The target was 3-hexulose-6-phosphate synthase from Geomicrobium.

Target sequence: MKLQLALDRLDWDECFRIVYEVDEYIDIVEIGTGVIKEYGMSIVRELRKAFPHHILLADMKICDAGRHEATQAFASGADIATVMAFAPPATIQETIVTAREHGAEMMVDLLGVSERNKVEEINELQPDYLGLHVGKDEQKTGKKADSPFAFVEGMTLKKAIAGGITLETLPDVSRHQPDIVIVGSALTKATNPKQVAKEMKAILKENKNG

Starting minibinder sequence: GFLMDMARKYFEQVEDDDLEEAFEAFLKENGVELDEDDDVDMSEDEQIELFQKFRKEYRKAKRAQ

Predicted structure:
């Protein structure tokens, strides 16, 4: 299981500072949609330069112009970009083709998709990852059968999981053996981000073969 | 050196047993020689570009198999 740091609701200097602090324990640096909206591809290029060994994910949330927007991310140095599951299938396919041309990967973000057959159509397009979400409203309904992992049951695509993940909830999430665990504020707002990242990575290593 | 430090950090993150051998072959194929301190006669920016070229080519080649 890989640990992905989500940079969201941070300014330029905070993005670089937090990555530097947790560098040793994270596997993927995600440049959040809001950060991209604020700084454009300039922050992607500069993070690529500053951390050339990291896997960089640009959370582009592509909905249209799939080739153009995917090219913007990959040409700037991102290794992975995101496209929304509700985008036209042709747009999703264009991003996947573009990723292949650049030696890069696509994650399809399942936010806003509520039907299993839509996910089955996306699975047939063969992206590299499915991005799963634990929403606050879904948590309030209280049903475990509605978990994001049940929604994609039987699919062999790599899976990433996000949504309010903390040290306390990480063991439960890791039991589903996702390929990627995405953590934002639990790292970026921690008093000691390095120590939290170290503990999270240790939990993920203990459960890798569970 | 800078190039090899960057590569070792990347290899530790990606669990692919073929990466190190592939990188050594890539360096040889591109005429890149390491000195006794694992340094190359290239700027850091050039070393970053070379390493990103390797990663892209490796992933493309692996997918074609």

All structures and outcomes described here were predicted by computation, and none was tested experimentally.

In the first round, R59A, placed in the starting design as template, seemed inconsequential for predicted binding. The arginine, on the binder's third helix, had formed a salt bridge with the target's D79 and a hydrogen bond to its G103 backbone. Alanine only rested against that glycine, but binder R55 gained a bond to the target's P52 backbone, possibly in compensation. The substitution was not kept.

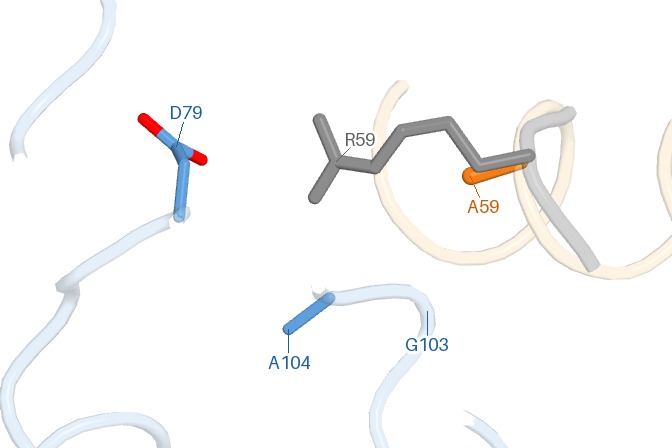
R59A beside target D79, G103 and A104, with the old side chain gray, the new one orange and target residues blue. Each close-up shows one of several predicted models, with close polar atoms joined by dashes; the text counts only contacts that most of the models share.

With K60H in place, the target was predicted to be engaged worse than by the template. This third-helix lysine had bonded to the target's E101 backbone and lain against its G103. Histidine bonded to the backbone of target R100 instead, apparently a poor exchange.

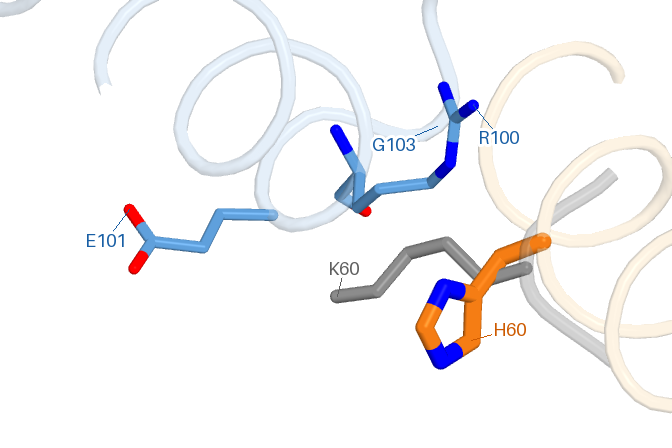
K60H beside target R100, E101 and G103.

With M6E, in the first helix, the modelled binder held the target about as firmly. Methionine had leaned on the target's P52 and H53; glutamate kept the proline contact and hydrogen-bonded to the histidine, while binder F51 came to touch both. Polar contact seemed an even trade here, and the template stayed unchanged.

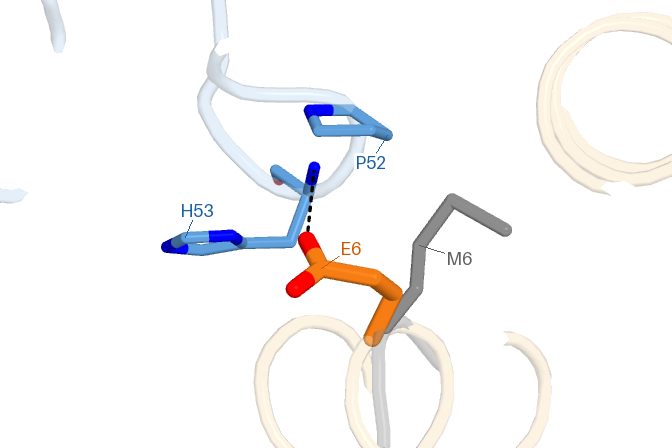
M6E beside target P52 and H53.

K9S, a helical turn along, appeared unfavorable to predicted binding. Both lysine and serine touched the target's H53, so the contacts offered no clear explanation.

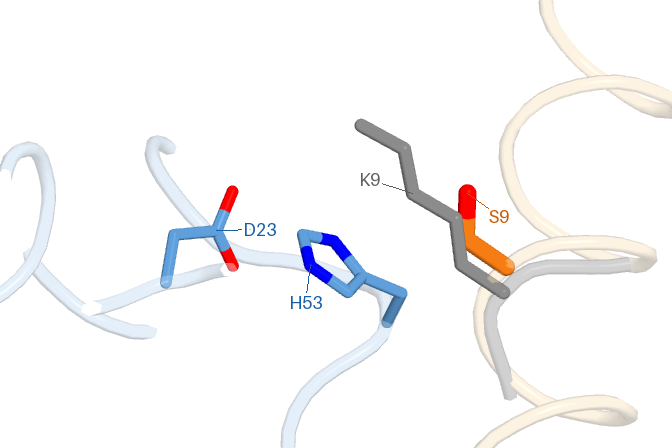
K9S beside target D23 and H53.

With R55N, computed engagement was poorer than the template's. The third-helix arginine had paired with the target's D79, which the shorter, neutral asparagine scarcely reached. Binder Y10 gained contacts, but binder K60 lost its hold and E15 lost its salt bridge to target K208. A long, positive side chain at position 55 may have steadied the wider interface.

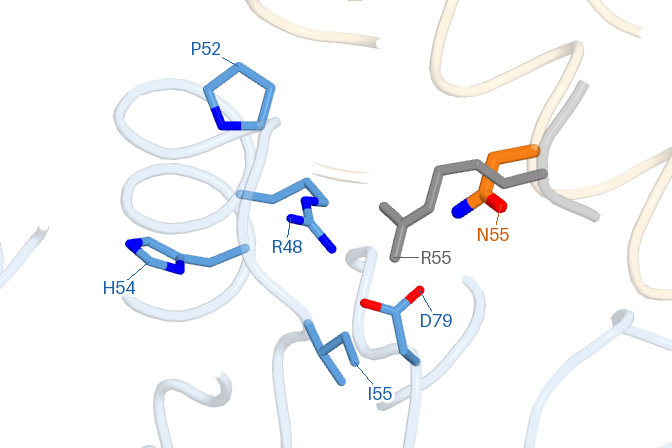
R55N beside target R48, P52, H54 and D79.

With R63Y, the binder was expected to hold the target less firmly. Near the end of the third helix, arginine had lain along the target's R100, despite their like charges, and formed a salt bridge with its D128. Tyrosine gave up both for contact with target E105.

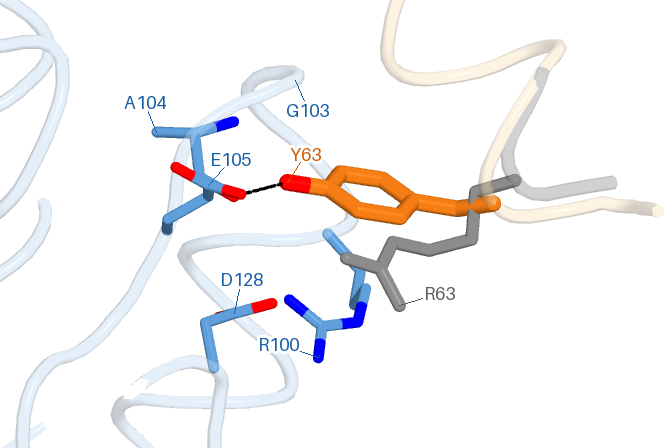
R63Y beside target R100, E105 and D128.

Placed in the template, Q13A seemed detrimental to modelled binding. The first-helix glutamine had hydrogen-bonded to the target's H54, whereas alanine merely grazed its K2 and D27. The position probably needed reach and a polar tip.

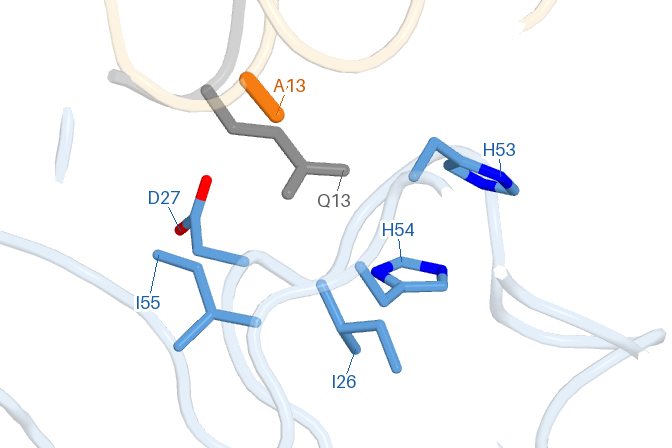
Q13A beside target D27, H53 and H54.

With R63E in place, predicted engagement fell below that of the template. Reversing the charge replaced the salt bridge with a carboxylate close to the target's acidic E105 and D128, a likely source of repulsion. Binder K60 also lost its backbone hydrogen bond to target E101.

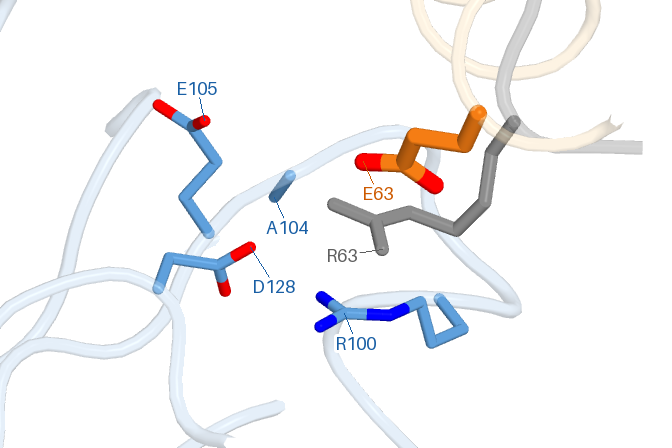
R63E beside target R100, E105 and D128.

With Q52F, the binder's predicted hold was far weaker. The third-helix glutamine had rested against the target's R48 and bonded to its P52 backbone. Phenylalanine's side chain could not make that bond and may have been too bulky, but the binder could not be placed reliably, leaving the cause uncertain.

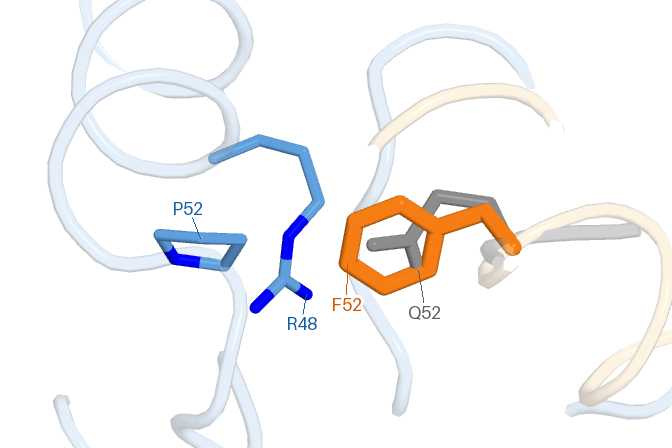
Q52F beside target R48 and P52.

E12A appeared to make little difference to computed binding. Neither side chain at this first-helix position touched the target consistently, and the substitution was not carried forward.

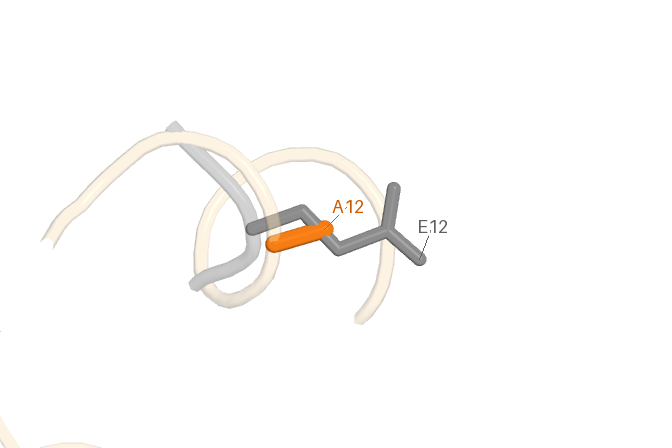
E12A, with no target residue near enough to be drawn.

With R63Q, the target was predicted to be engaged about as well as by the template. Glutamine exchanged the contacts with target R100 and D128 for a hydrogen bond to the target's A104 backbone. The salt bridge thus seemed dispensable, perhaps because repulsion from R100 vanished with it. The template retained arginine.

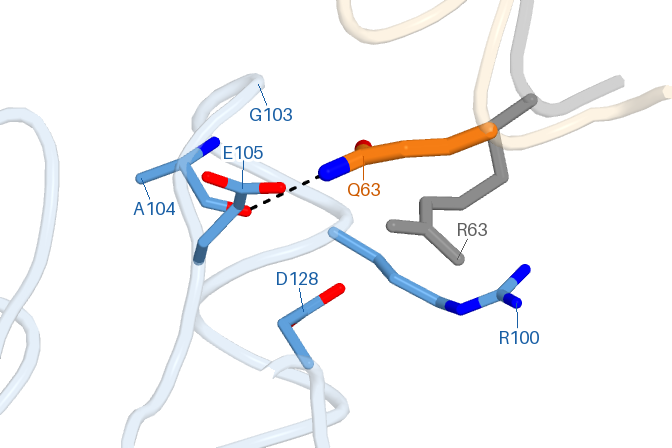
R63Q beside target R100, A104 and D128.

With Q13K, the modelled binder held the target more firmly. In place of glutamine's hydrogen bond to target H54, lysine lay along the target's H53 and H54, bonded to the backbone of its D23 and I26, and formed a salt bridge with D23. A long side chain with a positive tip plausibly suited this oxygen-rich patch, consistent with the loss on shortening to alanine. This design became the template.

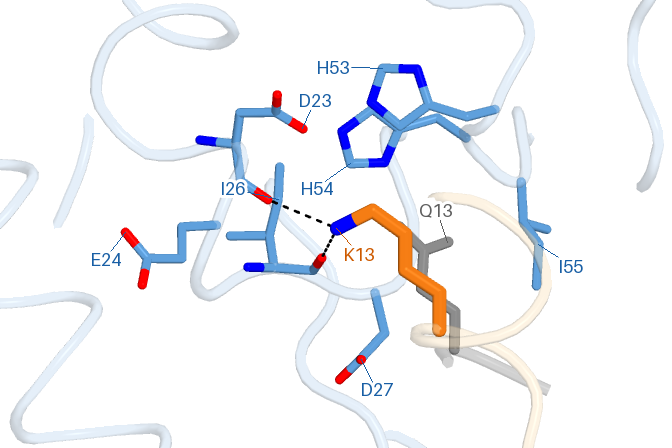
Q13K beside target D23, I26, D27, H53 and H54.

R55K, placed in the new template, seemed favorable to predicted binding. Like arginine, lysine paired with the target's D79 and sat near its positive R48, but it lacked arginine's bond to the target's H54 backbone. Binder K13 gained contact with target D27, while binder K13 and Q52 lost their backbone bonds to target D23 and P52, respectively. These changes did not readily explain the gain, although lysine preserved the charge pair that asparagine had lost. The substitution joined Q13K in the template.

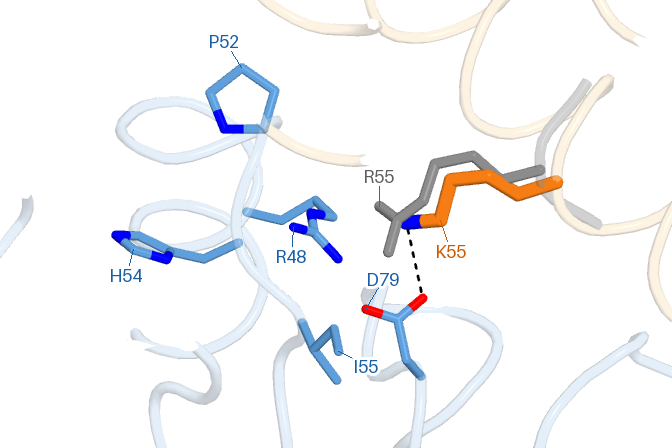
R55K beside target R48, H54 and D79.

With K56R in place, computed engagement was better than the template's. This third-helix lysine had touched only the target's H102. Arginine kept that contact, extended it to target G103 and hydrogen-bonded to the target's F74 backbone, while binder K60 also settled against H102. The broad guanidinium group probably helped by offering both surface and hydrogen-bond donors. K56R was carried forward.

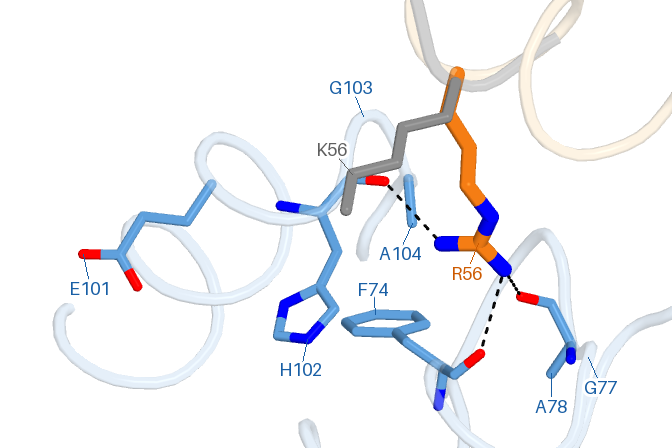
K56R beside target F74, H102 and G103.

With R63Y, now made in the updated template, the binder was predicted to hold the target far less firmly. Tyrosine preserved arginine's contact with target R100 and its bond to the A104 backbone, and also touched target G103, but lost the salt bridge to target D128. Since glutamine had earlier done without that bridge, the rigid ring may have fitted poorly; the contacts alone did not explain so large a drop.

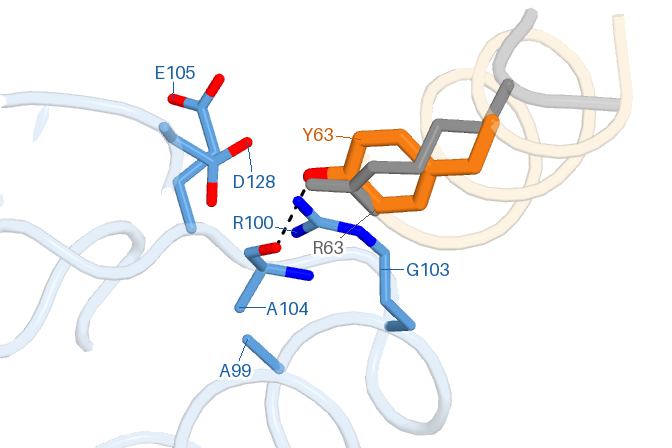
R63Y beside target R100, G103, A104 and D128.

I48R appeared unfavorable to modelled binding. The third-helix isoleucine had nestled against the target's K49 and P52. With arginine there, the binder adopted a different pose, in which the new side chain met the target's R100 and paired with its D128. A positive charge may have been unwelcome beside target K49, and the template kept isoleucine.

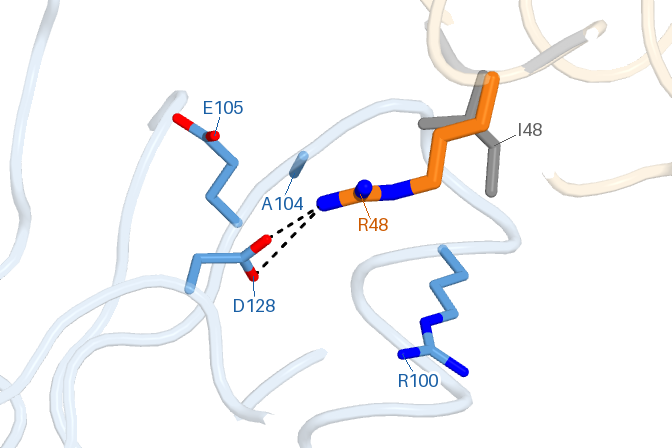
I48R beside target R100, E105 and D128, with the old binder laid onto the new pose.

The best design overall was Q13K/R55K/K56R, which was predicted to bind far better than the starting design and had a confidently modelled interface.

Final sequence: GFLMDMARKYFEKVEDDDLEEAFEAFLKENGVELDEDDDVDMSEDEQIELFQKFKREYRKAKRAQ

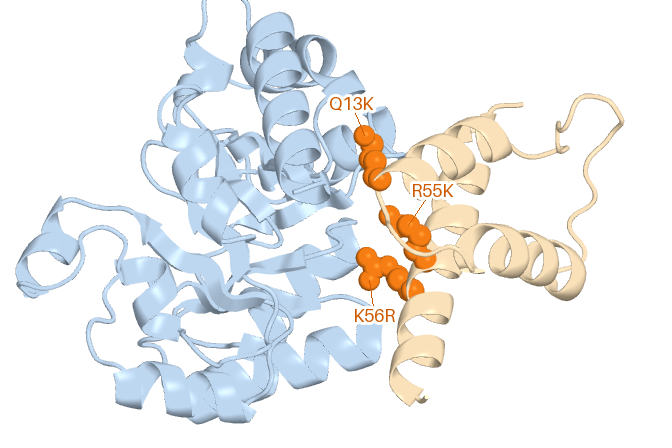
The whole final complex, with the target pale blue, the binder pale orange and side chains that differ from the start as orange spheres.

Taken together, the predictions favored long, polar or positive side chains that reached the target's carboxylates and exposed backbone. On the binder's first helix, they preferred lysine at position 13, which finally lay against target D27, H53 and H54 and bonded to H54 and the I26 backbone, without the earlier D23 bridge. Lysine also did better than serine at position 9. On the third helix, they favored lysine at 55 opposite target D79, arginine at 56 reaching the backbone of target F74, and lysine at 60 beside target E101 to G103. Nonpolar isoleucine at 48 and glutamine at 52 completed that face.

The predictions tolerated M6E, E12A, R59A and R63Q individually, so not every salt bridge appeared essential. They disfavored short replacements at binder positions 9, 13 and 55, histidine at 60, arginine at 48 and a negative charge at 63. The largest predicted losses came from aromatic rings at 52 and 63.